# Side-chain changes in a nanobody against single-stranded DNA-binding protein

The target is single-stranded DNA-binding protein from Pterygota.

Target sequence: MFSSVAKTLLRNGTYRSYCTDPSRIEKTVNSVTLLGRVGADPQRRGNEDHPVVMFSVATHSNYKYESGDWMQKTDWHRVVVFKPGLRDAVMSYLKKGQRTMITGKITYGEITDQEGKQRGTCSIIADDVIFLQS

Starting nanobody, numbered sequentially along the chain: EVQLVESGGGVVQPGGSLRLSCAASGFTSFIYTESWVRQAPGKGPEWVSSILEFVNITLYADSVKGRFTISRDNSKNTLYLQMNSLRPEDTALYYCARDSFSDDGSEEHVSSQGTLVTVSS

Predicted starting complex, target first:
């Protein structure tokens, strides 16, 4: 139990906010809520023993231009489900076109091409999926 | 077309280490997952480990947790499996696999031929 005291005692004009004391962790929030429609039937992916379920959800934004015309913008969100019970429920009950509410966290990853170039990705890891009537 | 070529298999004593490599060629821009799978003589395929780089997650079978580490070198488009503290029950043909996913729901599965790992005294 020495590290937390040592960290504090090293305070000077160049104090570092990073901390070796496990009890001092900076609080953050990563929370996403989406209400939208499913793009295609959910798909079971990954491997047979540790499957992941994936689907997309569309959300719409409507903008009024200076001309008075309305335009609808549709955004597609990749949703990834790891929780065993939840992924089974999604595979059984969620279908293309159905309304759903997703709660979860945004995450960023990468894919790599043959030349070693990274391409960024964005996904929502679901905490819950609520099935709604179409 | 994606092709996967693995290497690094061989014979090792219990408690030893080996590192398997799996080089990918012929790439698509779809998202994908990468896995190691093994098949012991007379048994069906057993999943070992996966890396889901598109969400920054690695997964391990319970039988290999703490002993095996999956990783990749992005500059070489190469997947690795570091196998430590090897046991006779780890003896198997090891192969790598990639599952690619597109926005329209199409998918592609590619696997390597496999490299034999034998753990015996």
């Amino acid at each position: 139990m020495f590290s937390s005291v040592a960290k504090t005692l090293l305070r000077n004009g160049t104090y570092r906010s990073y901390c070796t004391d496990p009890s001092r962790i900076e609080k953050t929030v990563n929370s996403v809520t989406l209400l939208g429609r499913v793009g295609a039937d959910p798909q079971r992916r990954g491997n047979e023993d540790h499957p992941v379920v994936m689907f997309s959800v569309a959300t719409h934004s409507n903008y009024k231009y200076e001309s008075g015309d309305w335009m609808q913008k549709t955004d597609w969100h990749r949703v990834v489900v790891f929780k065993p019970g939840l992924r089974d429920a999604v595979m059984s009950y969620l279908k293309k076109g159905q309304r759903t509410m997703i709660t979860g966290k945004i995450t960023y990853g990468e894919i790599t091409d043959q030349e070693g170039k990274q391409r960024g990705t964005c996904s929502i890891i679901a905490d819950d999926v609520i099935f709604l009537q179409s | 077309e994606v092709q996967l070529v693995e290497s690094g298999g061989g014979v090792v004593q219990p408690g030893g280490s080996l590192r398997l490599s799996c080089a990918a060629s012929g790439f698509t821009s779809f998202i994908y997952t990468e896995s190691w799978v093994r098949q012991a003589p007379g048994k069906g395929p057993e999943w070992v480990s996966s890396i889901l780089e598109f969400v920054n997650i690695t997964l391990y079978a319970d039988s290999v947790k703490g002993r095996f580490t999956i990783s990749r070198d992005n500059s070489k488009n190469t997947l690795y499996l570091q196998m430590n503290s090897l046991r006779p029950e780890d003896t198997a043909l090891y192969y790598c696999a990639r599952d690619s996913f597109s926005d329209d729901g199409s998918e592609e599965h590619v696997s390597s031929q496999g490299t034999l790992v034998t753990v015996s005294s």

All structures and outcomes here are computed predictions, untested by experiment.

## Step 1: aspartate in place of Phe30, isoleucine in place of Thr33

In the starting binder, Phe30 only grazes target Ile111, and Thr33 hardly reaches target Gly46. With aspartate and isoleucine in their places, the design is far superior by the score and becomes the reference.

Asp30 forms a salt bridge with target Arg119, and Ile33 rests against target Arg45 and Gly46. Both the charge pair and the added nonpolar packing could contribute, and this step cannot separate them.

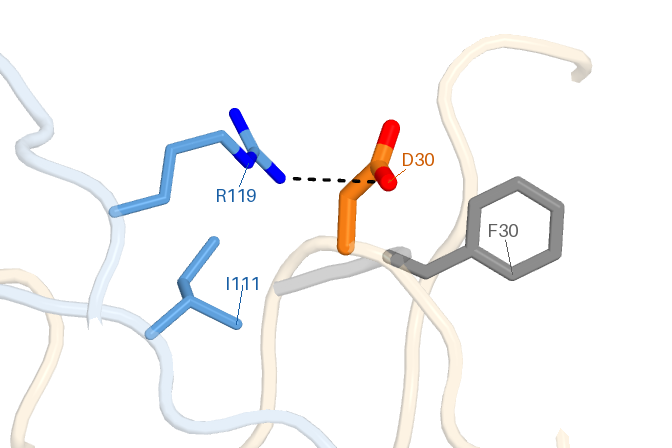
Aspartate (orange) in place of Phe30 (gray), with target Ile111 and Arg119 (blue). Each close-up shows one of several predicted models, with close polar atoms joined by dashes; some don't hold up in repeat predictions, and the text doesn't count them.

## Step 2: phenylalanine in place of Tyr32

Binder Tyr32 lies against target Ile111 and hydrogen-bonds to the backbone of target Thr112. Removing its hydroxyl is computed to be unfavorable.

Phe32 keeps only a glancing contact with Thr112, and binder Glu53 loses hydrogen bonds to target Thr112 and Gln118. The hydroxyl probably holds the ring where it can pack.

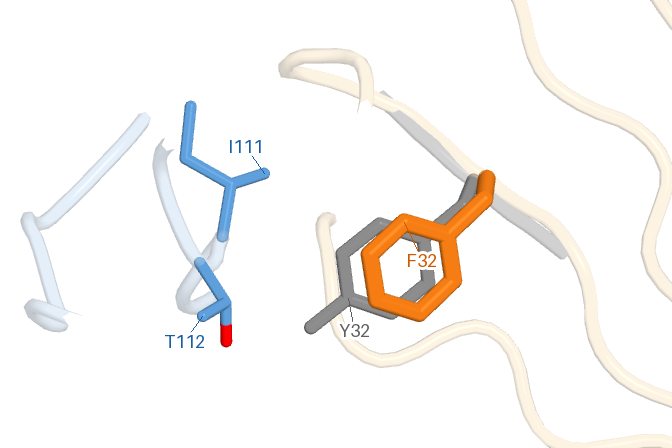
Phenylalanine in place of Tyr32, with target Ile111 and Thr112.

## Step 3: leucine in place of Phe54

The ring of binder Phe54 sits on target Met54, Arg78 and Val80, while its backbone hydrogen-bonds to the target's Glu110 backbone and to Thr121. Leucine here is expected to hurt greatly.

The complex is no longer predicted with confidence, so new contacts cannot be read. Leucine is still hydrophobic, but may be too small to cover this patch of sheet.

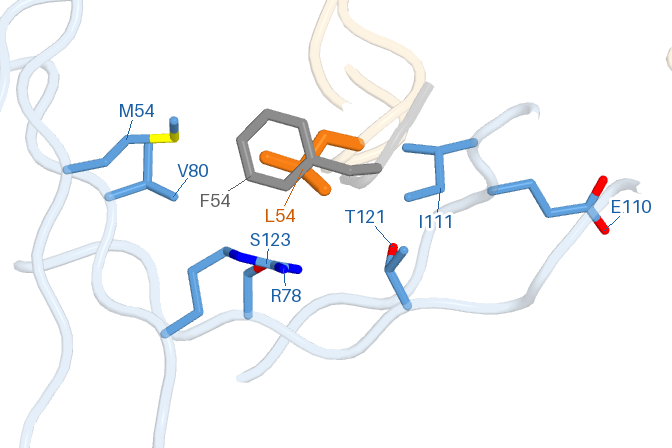
Leucine in place of Phe54, with target Met54, Arg78, Val80 and Glu110.

## Step 4: serine in place of Asp30, leucine in place of Phe54

The same leucine now comes with serine at binder position 30, where aspartate pairs with target Arg119. This variant is far inferior to the reference by the score.

Its placement is again unreliable. Leucine alone already costs a great deal, so we learn only that serine does not rescue it.

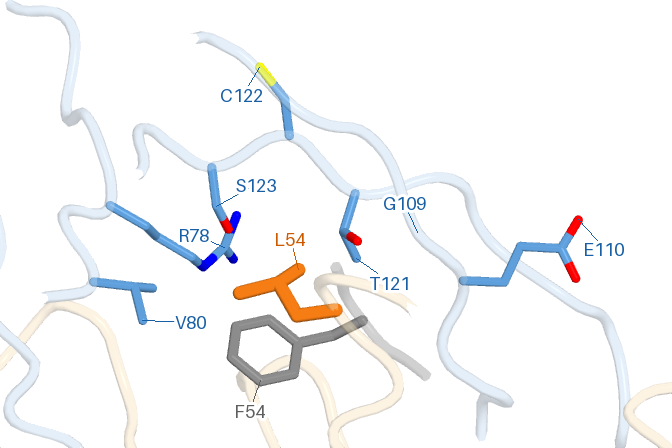
Leucine in place of Phe54, with target Arg78, Val80, Glu110 and Thr121.

## Step 5: proline in place of Phe54

Proline alters both side chain and backbone where the binder meets the target's Glu110 strand. The change is computed to be strongly unfavorable.

No dependable binding mode emerges. Proline lacks both an aromatic face and an amide hydrogen, so it could disrupt packing and backbone pairing together.

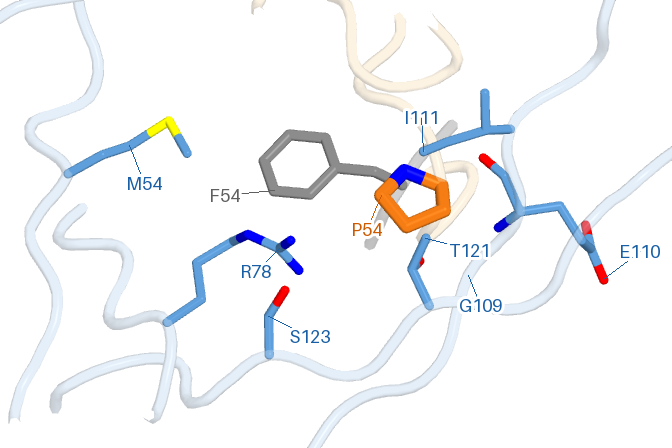
Proline in place of Phe54, overlaid on the reference pose, with target Met54, Arg78, Glu110 and Thr121.

## Step 6: asparagine in place of Phe54, leucine in place of Asp99

A small amide replaces the ring covering target Met54 and Val80, and leucine replaces binder Asp99, which just brushes target Gly46. Together they are expected to hurt badly.

The binder's position is uncertain. A polar group would suit the nonpolar patch poorly, though the loss of aspartate may also matter.

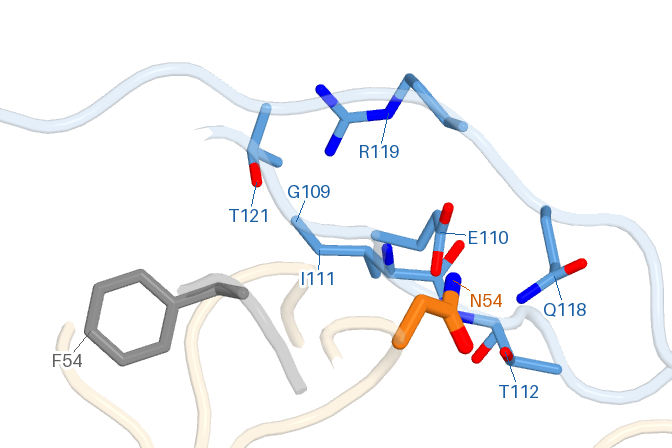
Asparagine in place of Phe54, overlaid on the reference pose, with target Glu110, Ile111 and Thr121.

## Step 7: tyrosine in place of Phe54

Tyrosine adds a hydroxyl to the binder ring that contacts target Met54, Arg78 and Val80. By the score, the result is far inferior.

Even this close relative yields no trustworthy complex, so aromaticity is evidently not enough. The site may have neither room nor a partner for the hydroxyl. Taken together, the replacements suggest a need for phenylalanine's shape and its nonpolar tip.

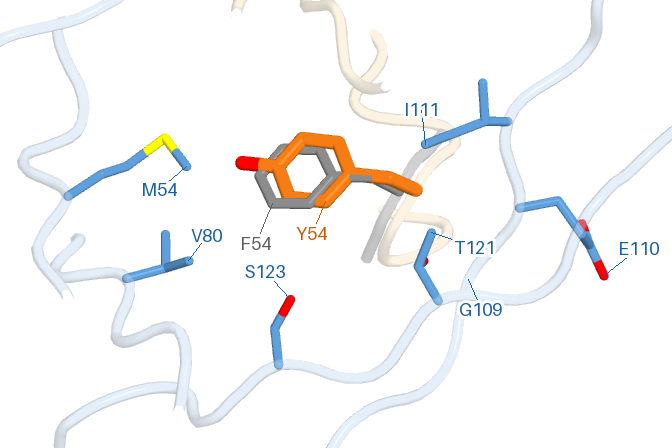
Tyrosine in place of Phe54, overlaid on the reference pose, with target Met54, Val80, Thr121 and Ser123.

## Step 8: threonine in place of Asp30, aspartate in place of Glu53

Binder Asp30 pairs with target Arg119. Binder Glu53 bonds backbone to backbone with target Glu110 despite their like charges, leans on it and Ile111, and hydrogen-bonds to target Thr112 and Gln118. The double change is computed to be unfavorable.

Thr30 gives up the salt bridge and only skims Ile111. Asp53 keeps the backbone bond and the nearby like charge but loses the other contacts, presumably because it is shorter. Either change could be responsible.

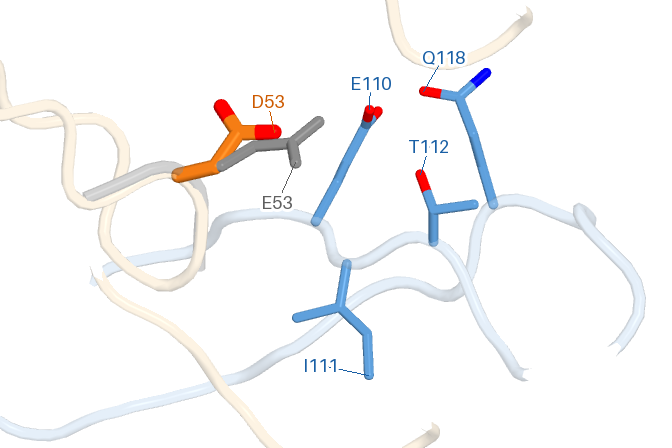
Aspartate in place of Glu53, with target Glu110, Ile111, Thr112 and Gln118.

## Step 9: tyrosine in place of His109

Binder His109 has no consistent contact with the target. Tyrosine is expected to help, and it joins Asp30 and Ile33 in the new reference.

Tyr109 itself only grazes target Gly46. However, binder Asp99 gains a salt bridge to target Arg45 and a hydrogen bond to the Gly46 backbone, and binder Leu52 meets target Val52. Some contacts with target Ile111, Thr112 and Gln118 lapse. The larger ring may act indirectly, settling the loop that carries Asp99.

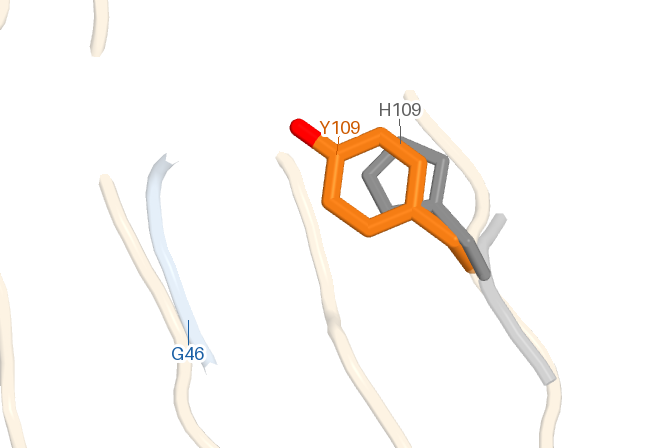
Tyrosine in place of His109, with target Gly46.

## Step 10: arginine in place of Ile33, phenylalanine in place of Ile57

Binder Ile33 fits against target Arg45 and Gly46, and binder Ile57 against target Phe82. Replacing both is computed to be highly unfavorable.

The prediction settles on no reliable arrangement. A long cation beside Arg45 could bring crowding and repulsion, but the bulkier residue at 57 may share the blame.

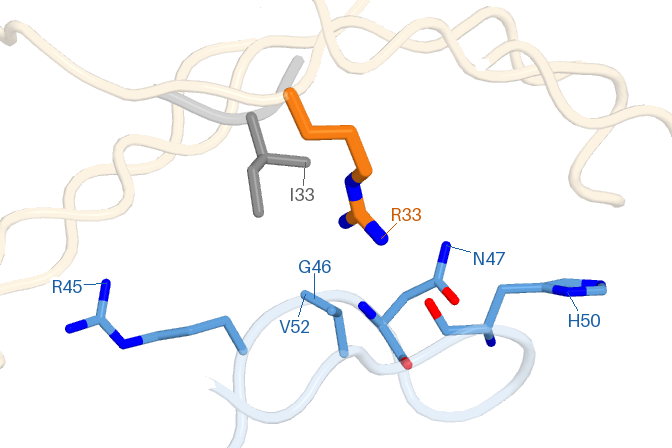
Arginine in place of Ile33, with target Arg45, Gly46, Asn47, His50 and Val52.

## Step 11: asparagine in place of Glu53, glutamine in place of Phe101

In the current reference, binder Glu53 lies along target Glu110, and binder Phe101 covers target Arg45 and Met54. The variant with two amides is inferior by the score.

Asn53 keeps the backbone pairing, removes the like charge and adds a hydrogen bond to the Glu110 backbone. Gln101 scarcely reaches target Gln43 and Arg45. Lost aromatic packing plausibly outweighs any gain at 53, although neither change is tested alone.

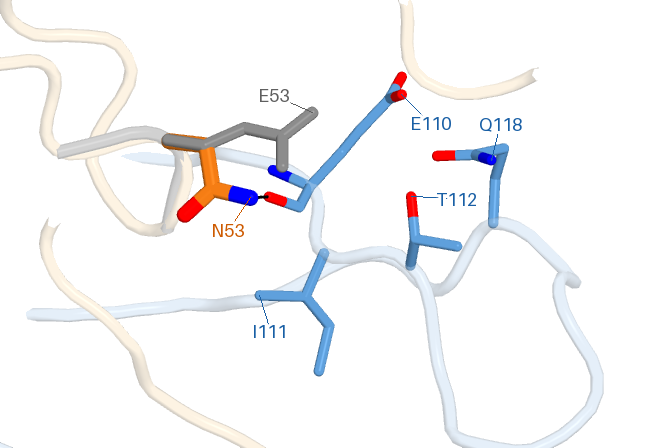
Asparagine in place of Glu53, with target Glu110, Ile111, Thr112 and Gln118.

## Step 12: leucine in place of Glu53, tyrosine in place of Asp103

Two binder acids are replaced: Glu53, beside target Glu110, and Asp103, in marginal contact with target Arg78. The combination is expected to hurt.

Leu53 preserves the backbone bond and packing with Glu110, while Tyr103 lies against Arg78 and hydrogen-bonds to it. These contacts look attractive and do not explain the result.

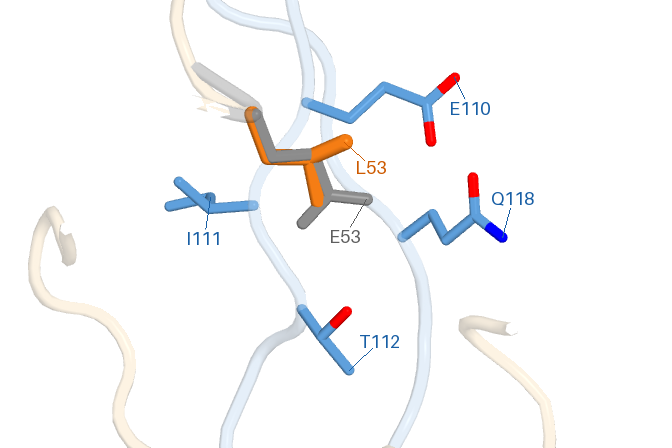
Leucine in place of Glu53, with target Glu110, Ile111, Thr112 and Gln118.

## Step 13: valine in place of Asp30

In this reference, binder Asp30 no longer shows its salt bridge and merely brushes target Ile111. Valine leaves the score essentially unchanged, and the reference keeps aspartate.

Val30 makes fuller contact with Ile111, but binder Phe27, Ile31 and Tyr32 lose packing against target Gln114, Arg78 and Ile111, respectively. The gain and losses may cancel.

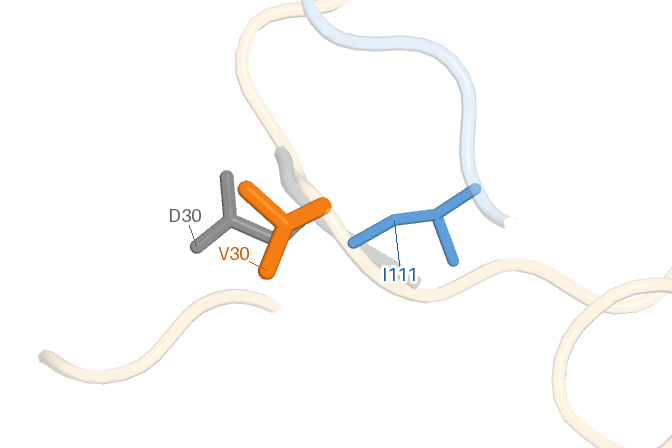
Valine in place of Asp30, with target Ile111.

## Step 14: glutamine in place of Asp99, threonine in place of Tyr109

Binder Asp99 bridges to target Arg45 and hydrogen-bonds to target Gly46, which binder Tyr109 touches lightly. Changing the pair is computed to be unfavorable.

Gln99 retains the hydrogen bond but cannot form the salt bridge, and Thr109 makes no lasting contact. Binder Phe101 also slips from target Met54. This fits a useful role for the charge pair, without separating it from the loss of tyrosine.

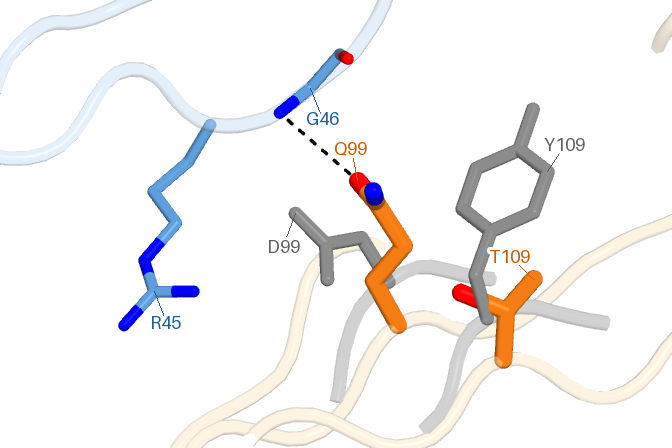
Glutamine in place of Asp99 and threonine in place of Tyr109, with target Arg45 and Gly46.

## Step 15: leucine in place of Ile33

Binder Ile33, seated on target Arg45 and Gly46, is exchanged for its isomer. The design is far inferior by the score.

Leu33 touches the same two residues, while binder Asp99 loses packing with Gly46 and binder Leu59 with target Phe82. Other contacts form, and these modest shifts hardly account for so large a drop. Isoleucine's branch near the backbone may fit this spot more closely.

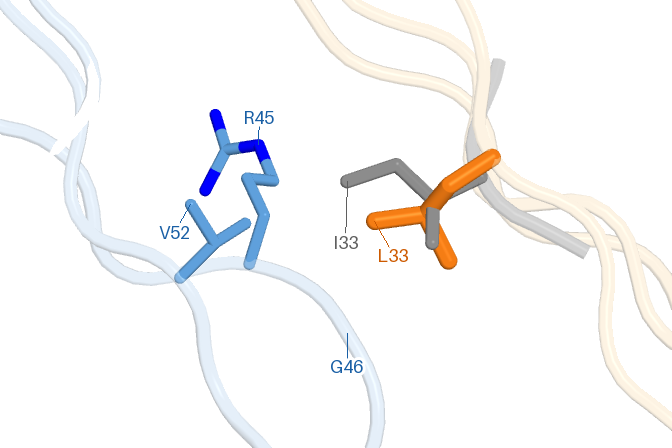
Leucine in place of Ile33, with target Arg45, Gly46 and Val52.

## What this target wants from a binder

The best design is the reference from step 9, carrying Asp30, Ile33 and Tyr109. It is far superior to the start by the score, and its interface is confidently predicted.

Final sequence: EVQLVESGGGVVQPGGSLRLSCAASGFTSDIYIESWVRQAPGKGPEWVSSILEFVNITLYADSVKGRFTISRDNSKNTLYLQMNSLRPEDTALYYCARDSFSDDGSEEYVSSQGTLVTVSS

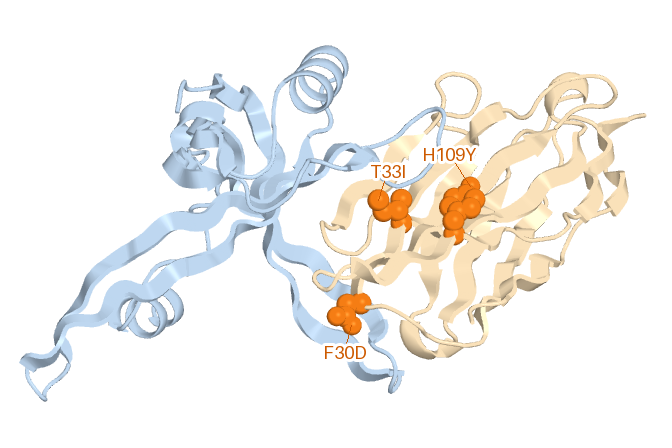
The final complex, with the target pale blue, the binder pale orange and the changed side chains as orange spheres.

The predictions favor phenylalanine at binder position 54, over target Met54, Arg78 and Val80, with the backbone of binder residues 53 and 54 paired to target Glu110. Around target Arg45 and Gly46, they favor isoleucine at 33, an acid at 99 and an aromatic ring at 101, alongside the salt bridge from binder Glu107 and probable support from Tyr109. Binder position 32 prefers tyrosine, which can hydrogen-bond to the backbone of target Thr112. The binder's aliphatic Leu52, Ile57 and Leu59 cover target Phe82.

Binder position 30 accepts either aspartate or valine. No variant replacing Glu53 is superior despite the neighboring like charge, though the evidence at 53, 57, 99 and 101 comes only from paired changes. Above all, the predictions argue against replacing Phe54 and against assuming that a similar side chain is safe: tyrosine at 54, leucine at 33 and phenylalanine at 32 are each computed to be unfavorable.